# Reshaping a nanobody interface with a head decoration protein

The starting design is a nanobody that rests all three of its binding loops, CDR1 to CDR3, on a surface made mostly of loops in a head decoration protein from Marinomonas.

Target sequence: MTEVYQKQNIPTTAGSEPTTFANGQVTSGVTCPKLTPLALRTADSQIVVWEPAGSGGAEKALFLSAMAMDTTAGAAQKEVIKGGYFNEAAINWPDGMTAVQKAAAFAGTPISHSVVR

Starting nanobody: QVQLVESGGGLVQAGDSLRLSCAASGRTSSYGLMGWFRQALGKEREFVAVIDLFGGKTYYTDSVKGRFTISRDNAKNTVYLQMNSLKPEDTAVYYCARAPYSRYNRARDPGTYNYWGQGTQVTVSS

Predicted structure:
């Protein structure tokens, strides 16, 4: 009797394109997992969690978190993803996102994503 | 879309305990806030408790500290409110609420929350 087992994974990238990074100050009070859409607040150039219904830059998805983040102790410098090609299922989308909204979220940025089979 | 369904309300006597549950379903994220608000007859909806779904931090209004405990089971996509030492002043409709973003400093504001349950009645007789 031969047992075969497979490690179950959701791949993070959708292809071989290189992931590129930026450093920036993440605002205080953020808690989020890896691969969370992030934005840049125009008033102070701090990185915030993407708010699709927000304003002041928070409504424009520009980055993905490169790691889980916890800035409840205060604003902190973090490395974030600014470019690459990702598995859409691995991205930690906010509540209530439709397939159309996800497909459009990073339009015009160096980040792209698709459903990986 | 996200739906919230509360359960566990009822009529109890002062000093009793109740546990409320709120199950979330639909297109849910792995982060954000879930909390409880209550509305007594003739009053505005008021904040009770909140939990940060990713980090697990909790926050309570002063009148319930030490008596109420909010907790979560992320595998079941459910939060709970354990209410001990109930008082007649706790009588209200209790609403579960969910915010799709972590906005810790605005957690007491009902406007922070995008999704609401139907409410469950808790009545505490003296």
């Amino acid at each position: 009797m031969t047992e075969v087992y497979q490690k179950q994974n959701i791949p993070t990238t959708a292809g071989s394109e290189p992931t590129t990074f930026a450093n920036g100050q993440v605002t205080s009070g953020v808690t989020c997992p890896k691969l969370t859409p992030l934005a840049l607040r125009t008033a102070d150039s701090q990185i915030v969690v993407w708010e699709p219904a927000g304003s002041g830059g928070a409504e424009k998805a520009l980055f993905l978190s490169a790691m889980a983040m916890d800035t409840t102790a205060g604003a902190a410098q973090k490395e974030v993803i600014k470019g690459g090609y990702f598995n859409e299922a691995a991205i930690n989308w906010p509540d209530g996102m439709t397939a159309v909204q996800k497909a459009a979220a990073f339009a015009g940025t160096p980040i792209s994503h698709s459903v990986v089979r | 879309q996200v739906q919230l369904v509360e359960s566990g309300g009822g009529l109890v006597q002062a000093g009793d305990s109740l546990r409320l549950s709120c199950a979330a379903s639909g297109r849910t994220s792995s982060y954000g806030l879930m909390g409880w608000f209550r509305q007594a007859l003739g009053k505005e909806r008021e904040f009770v408790a909140v939990i940060d779904l990713f980090g697990g931090k909790t926050y309570y209004t002063d009148s319930v500290k030490g008596r109420f405990t909010i907790s979560r089971d992320n595998a079941k996509n459910t939060v709970y409110l354990q209410m001990n030492s109930l008082k007649p002043e706790d009588t209200a409709v209790y609403y579960c609420a969910r915010a799709p973003y972590s906005r810790y400093n605005r957690a007491r504001d009902p406007g922070t929350y995008n999704y609401w349950g139907q409410g469950t009645q808790v009545t505490v007789s003296s």

Every structure and binding change here is computed by a predictive model, not measured. Residues are numbered sequentially along each chain, without an antibody numbering scheme.

In CDR1, binder Y31 lies against target P33, T36, N92 and W93 and hydrogen bonds to the N92 backbone. In CDR2, binder D52 and F54 meet the patch around target T31. The acidic target residue D95 forms a salt bridge with binder R98 and is surrounded by binder V2, S29, P100 and Y115.

## Design 1: Y31T

The CDR1 swap Y31T is predicted to diminish binding sharply. Threonine keeps a hydroxyl but is probably too short to span the surface that tyrosine covers between target P33 and W93. The variant has no reliable placement, so its new contacts are unknown.

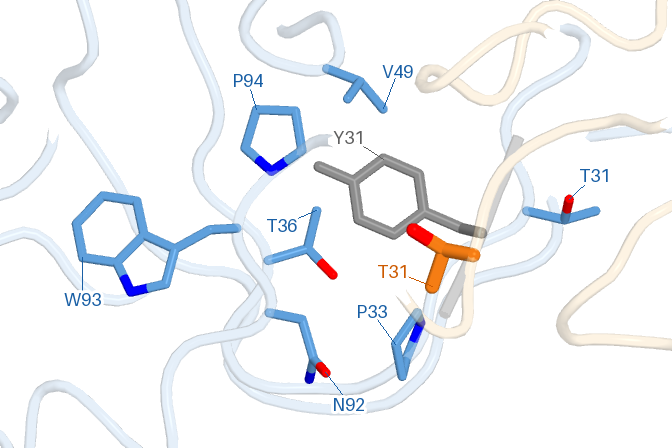
Y31T beside target P33, T36, N92 and W93, with the old side chain gray, the new one orange and target residues blue. Throughout, dashed lines are the polar contacts of just the one model drawn; the text goes by what most predictions agree on, which may be fewer bonds.

## Design 2: Y31E and Y101M

With Y31E and the CDR3 swap Y101M, the modelled interaction gets much weaker. Both aromatic rings disappear, one from the target P33 patch and one from beside target E51. Burying a charged glutamate could be costly, but the complex is too uncertain to inspect, and neither swap is isolated.

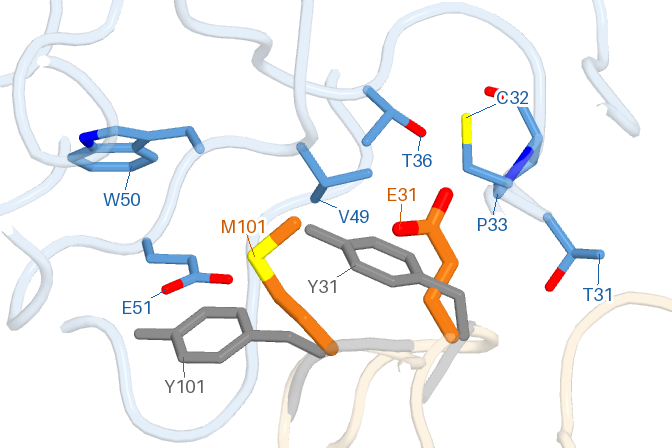
Y31E and Y101M, laid onto the earlier pose, near target P33, T36, W50 and E51.

## Design 3: S29D and Y115E

Combining S29D in CDR1 with Y115E in CDR3 is expected to give a far weaker binder. Both original residues touch target D95, so the new carboxylates may repel it. No dependable structure emerges to check that idea.

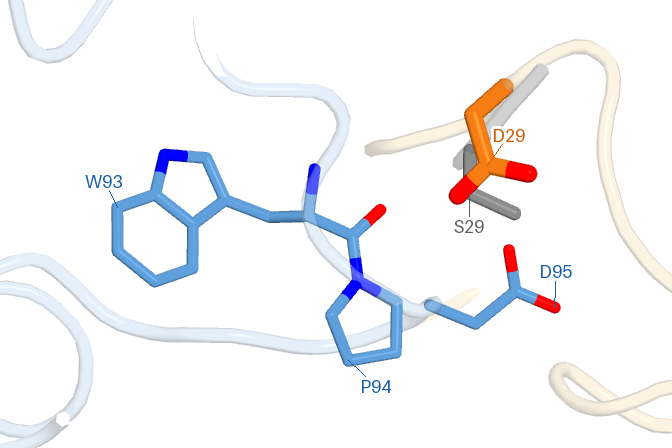
S29D, laid onto the earlier pose, beside target W93, P94 and D95.

## Design 4: D52Y and F54V

The CDR2 swaps D52Y and F54V greatly diminish predicted binding. Binder D52 originally hydrogen bonds to target T31, while F54 covers target T31, C32, P33 and A68. Enlarging one and shrinking the other may spoil this fit, though where the variant sits is unclear.

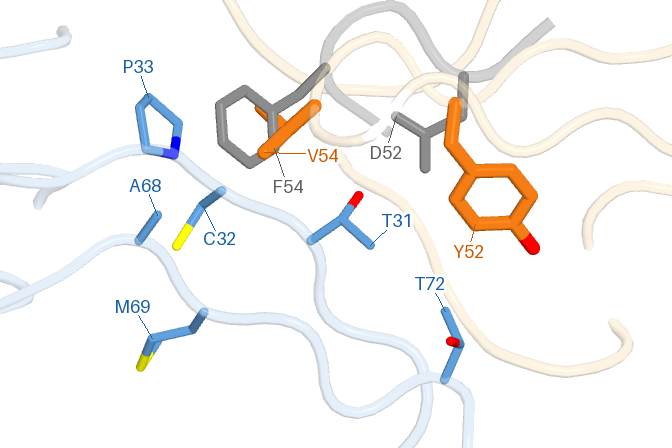
D52Y and F54V near target T31, C32, P33 and A68.

## Design 5: S29Y

S29Y makes the modelled interaction weaker. Tyrosine still touches target D95 but loses serine's hydrogen bonds to it and the contact with target P94. Nearby, binder R27 lets go of target G96 and T98, suggesting that the bulky ring displaces CDR1. New contacts from binder S102 to target G29 and T31 apparently do not compensate. The start remains the best design so far.

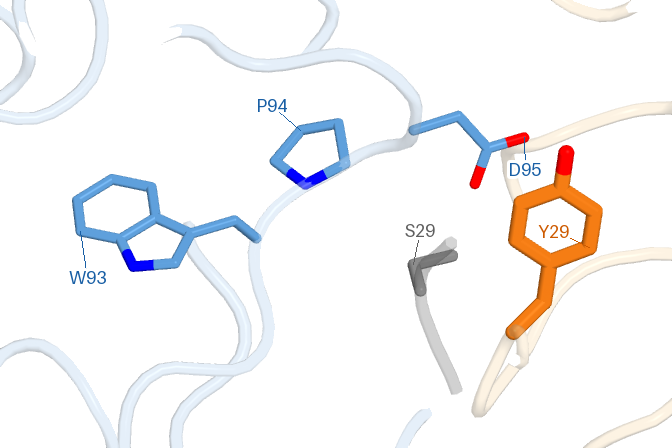
S29Y alongside target W93, P94 and D95.

## Design 6: G55L

The CDR2 swap G55L is predicted to boost binding. Glycine makes no consistent contact, whereas leucine reaches target T31 and D70, probably filling unused space with its nonpolar side chain.

Binder F54 gives up its contact with target T31, but CDR3 gains some: S102 hydrogen bonds to the target T31 backbone, Y104 meets target T72, and N105 hydrogen bonds to target S28. G55L is carried forward in the best design so far.

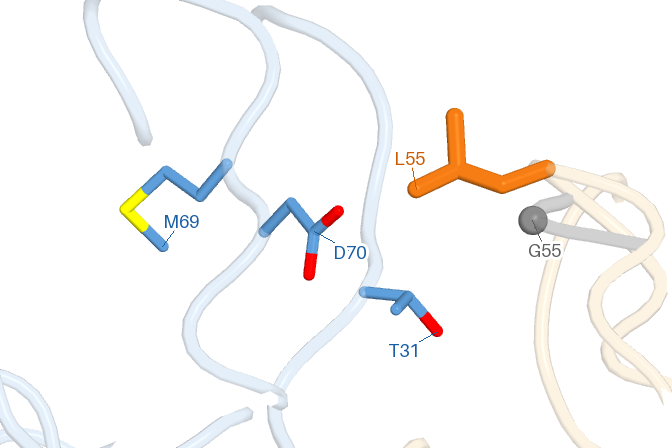
G55L next to target T31, M69 and D70.

## Design 7: S29K and Y31F

Adding S29K and Y31F is expected to yield a weaker binder than the best design so far. Lysine keeps only the backbone hydrogen bond to target D95. Phenylalanine, lacking tyrosine's hydroxyl, still touches target P33 and N92 but loses the bond to the N92 backbone and the contacts with T36, V49 and W93. Binder S30 also loses its hydrogen bond to target N92. CDR1 appears to loosen, and either swap could be responsible.

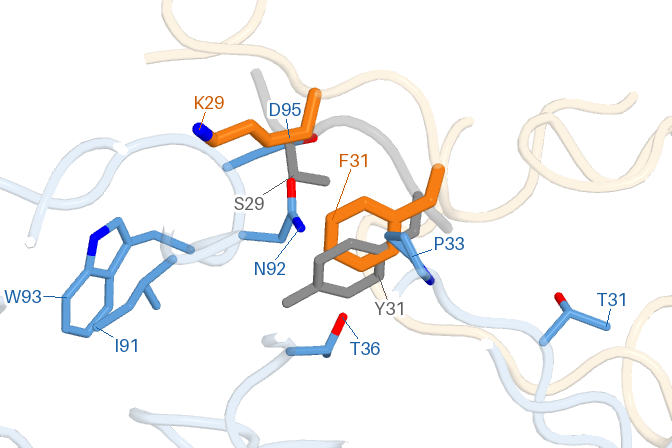
S29K and Y31F with target P33, N92, W93 and D95.

## Design 8: Y104V

Y104V in CDR3 leaves predicted binding about the same. Valine preserves the backbone-to-backbone hydrogen bond with target G29 and the packing against G29 and T72, while binder F54 regains contact with target T31. The ring seems dispensable here, perhaps because the main chain does much of the work. The swap is not kept.

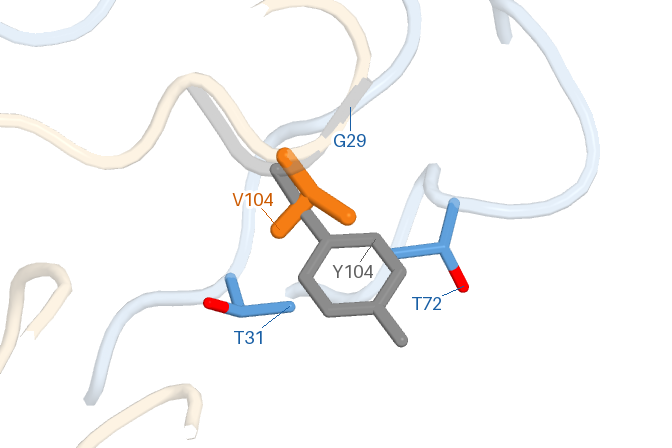
Y104V near target G29, T31 and T72.

## Design 9: S29G and P100S

With S29G in CDR1 and P100S in CDR3, the modelled interaction gets stronger. Glycine gives up serine's packing and side-chain hydrogen bond, but its backbone still bonds to target D95. Binder S100 keeps proline's contact with D95 and adds a hydrogen bond, which proline cannot donate.

The new donor may suit the carboxylate, and glycine may let CDR1 settle more easily, but their contributions cannot be separated. Both join G55L in the best design so far.

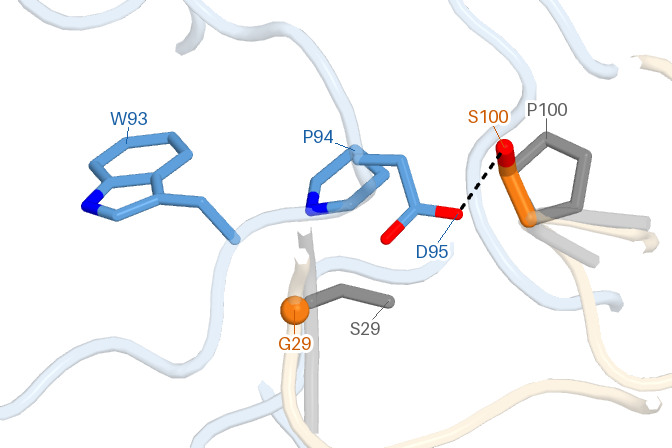
S29G and P100S around target W93, P94 and D95.

## Design 10: Y31H

Y31H is predicted to diminish binding. Histidine retains target P33, T36 and N92 and picks up C32, but loses V49, W93 and the hydrogen bond to the N92 backbone. Its smaller, more polar ring probably cannot match tyrosine's reach.

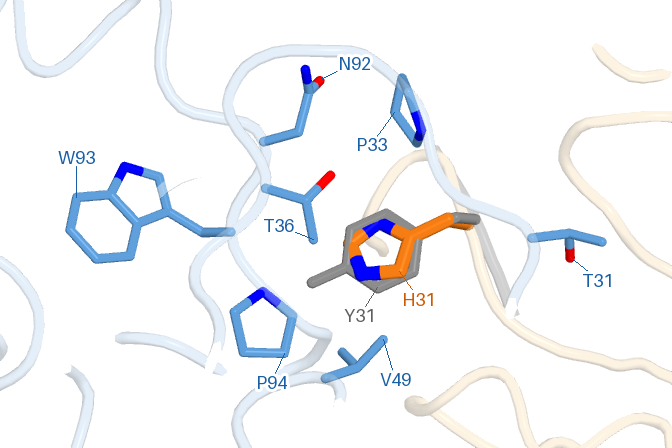
Y31H among target P33, T36, V49, N92 and W93.

## Design 11: S102D and N105S

The CDR3 pair S102D and N105S weakens the modelled interaction. Aspartate holds on to target V30 and T31 but loses the hydrogen bond to the target G29 backbone, possibly because it lacks serine's donor hydroxyl. At binder position 105, the shorter serine only grazes target S28 and G29, forfeiting asparagine's hydrogen bond to S28. Either loss could matter.

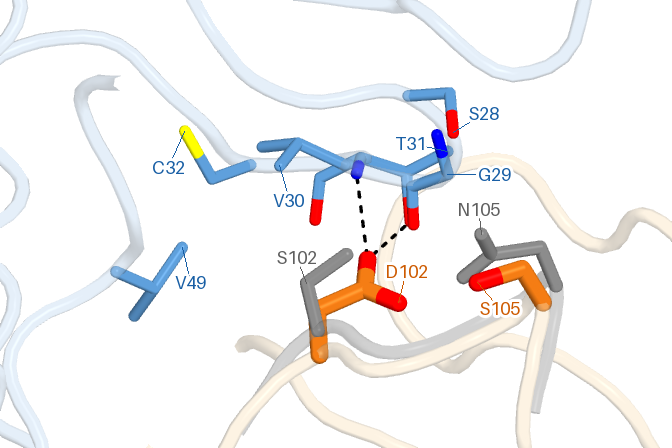
S102D and N105S along target S28, G29, V30 and T31.

## Design 12: F54I and L55F

Predicted binding is essentially unchanged by F54I and L55F. Isoleucine keeps target C32 and P33 but loses A68, while the new phenylalanine adds target M69 to leucine's contacts with T31 and D70. Binder Y31 gains contact with target P94 and loses its bond to the N92 backbone. Gains and losses may cancel, and neither swap is kept.

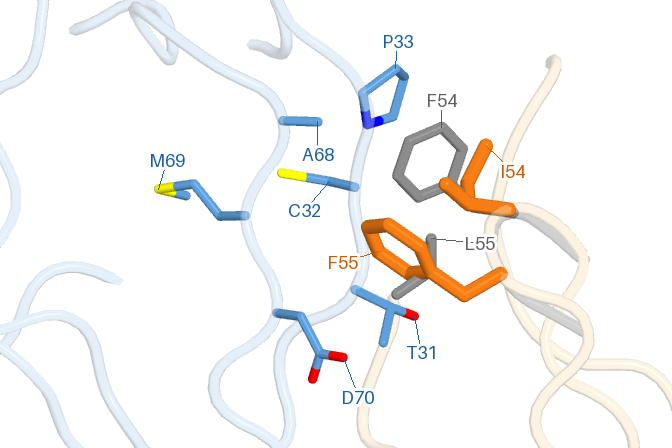
F54I and L55F beside target C32, P33, A68, M69 and D70.

## Design 13: K57R

With K57R in CDR2, the nanobody is expected to be a weaker binder. Like lysine, arginine forms a salt bridge with target D70 and a hydrogen bond to target T72, so the contacts do not explain the decline.

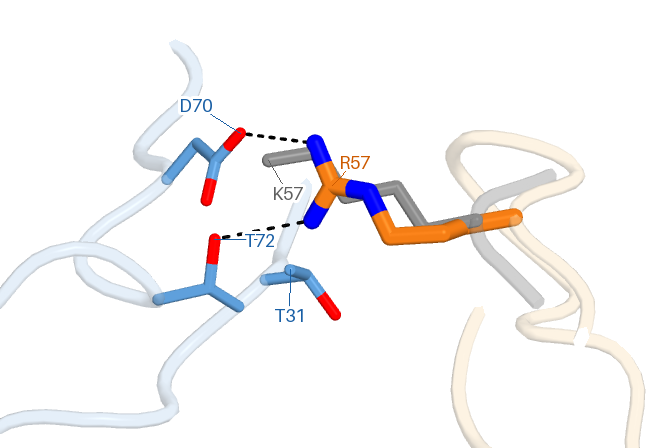
K57R near target T31, D70 and T72.

## Design 14: F54L and L55F

Together, F54L and L55F are predicted to diminish binding. As in design 12, binder position 54 loses target A68 and position 55 gains target M69. The two designs differ only at position 54, suggesting that isoleucine's branching fits better than leucine's beside binder F55, although both touch the same target residues.

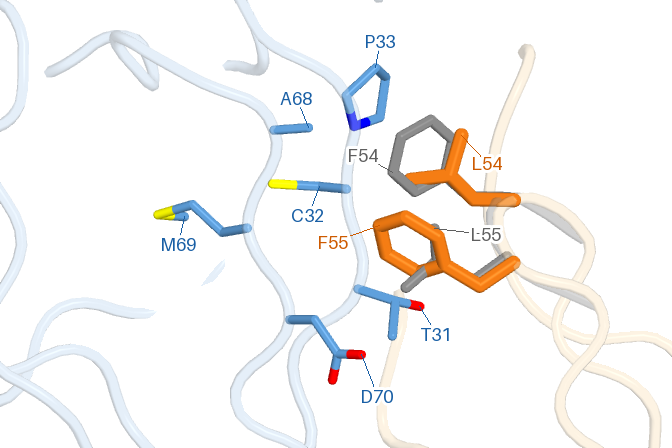
F54L and L55F with target C32, P33, A68, M69 and D70.

## Design 15: N105D

After N105D, the modelled interaction holds roughly steady. Aspartate stays against target G29 but loses the hydrogen bond to target S28, which suggests that this bond contributes little. The swap is not carried forward.

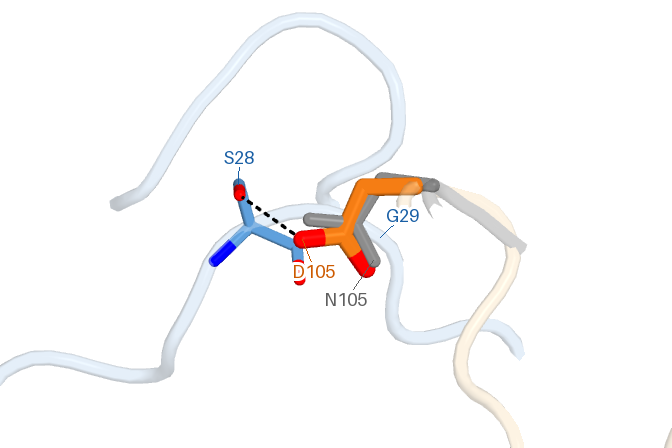
N105D beside target S28 and G29.

## What this target wants from a binder

The overall best is design 9, carrying S29G, G55L and P100S. It is expected to be a much stronger binder than the start, although its interface is predicted with only moderate confidence.

Final nanobody: QVQLVESGGGLVQAGDSLRLSCAASGRTGSYGLMGWFRQALGKEREFVAVIDLFLGKTYYTDSVKGRFTISRDNAKNTVYLQMNSLKPEDTAVYYCARASYSRYNRARDPGTYNYWGQGTQVTVSS

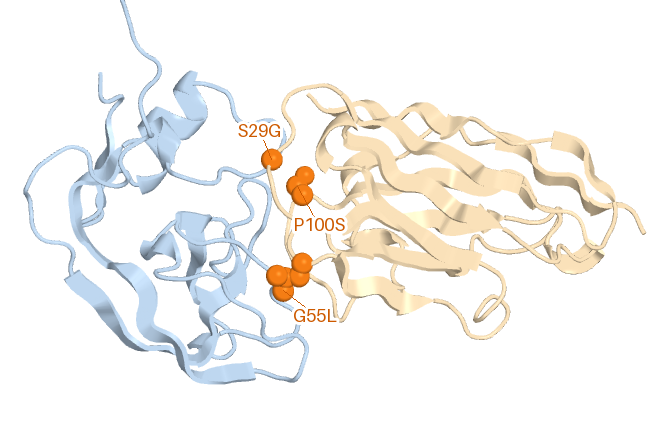
The final complex, with the target pale blue, the binder pale orange and the swaps S29G, G55L and P100S as orange spheres.

The predictions favor tyrosine at binder position 31, covering target P33, T36, V49 and W93 while bonding to the N92 backbone. Every design that replaces it fares worse. Around target D95, they favor glycine at binder position 29 together with a small hydrogen bond donor at 100, alongside the existing R98 salt bridge. Bulk at 29 and added acids near D95 appear best avoided.

In CDR2, the preferred arrangement has a nonpolar leucine at 55 against target T31 and D70, with binder D52 bonding to target T31, F54 covering target P33 and A68, and lysine rather than arginine at 57. In CDR3, it keeps S102 bonded to the target backbone at G29 and T31, while valine at 104 or aspartate at 105 makes little predicted difference.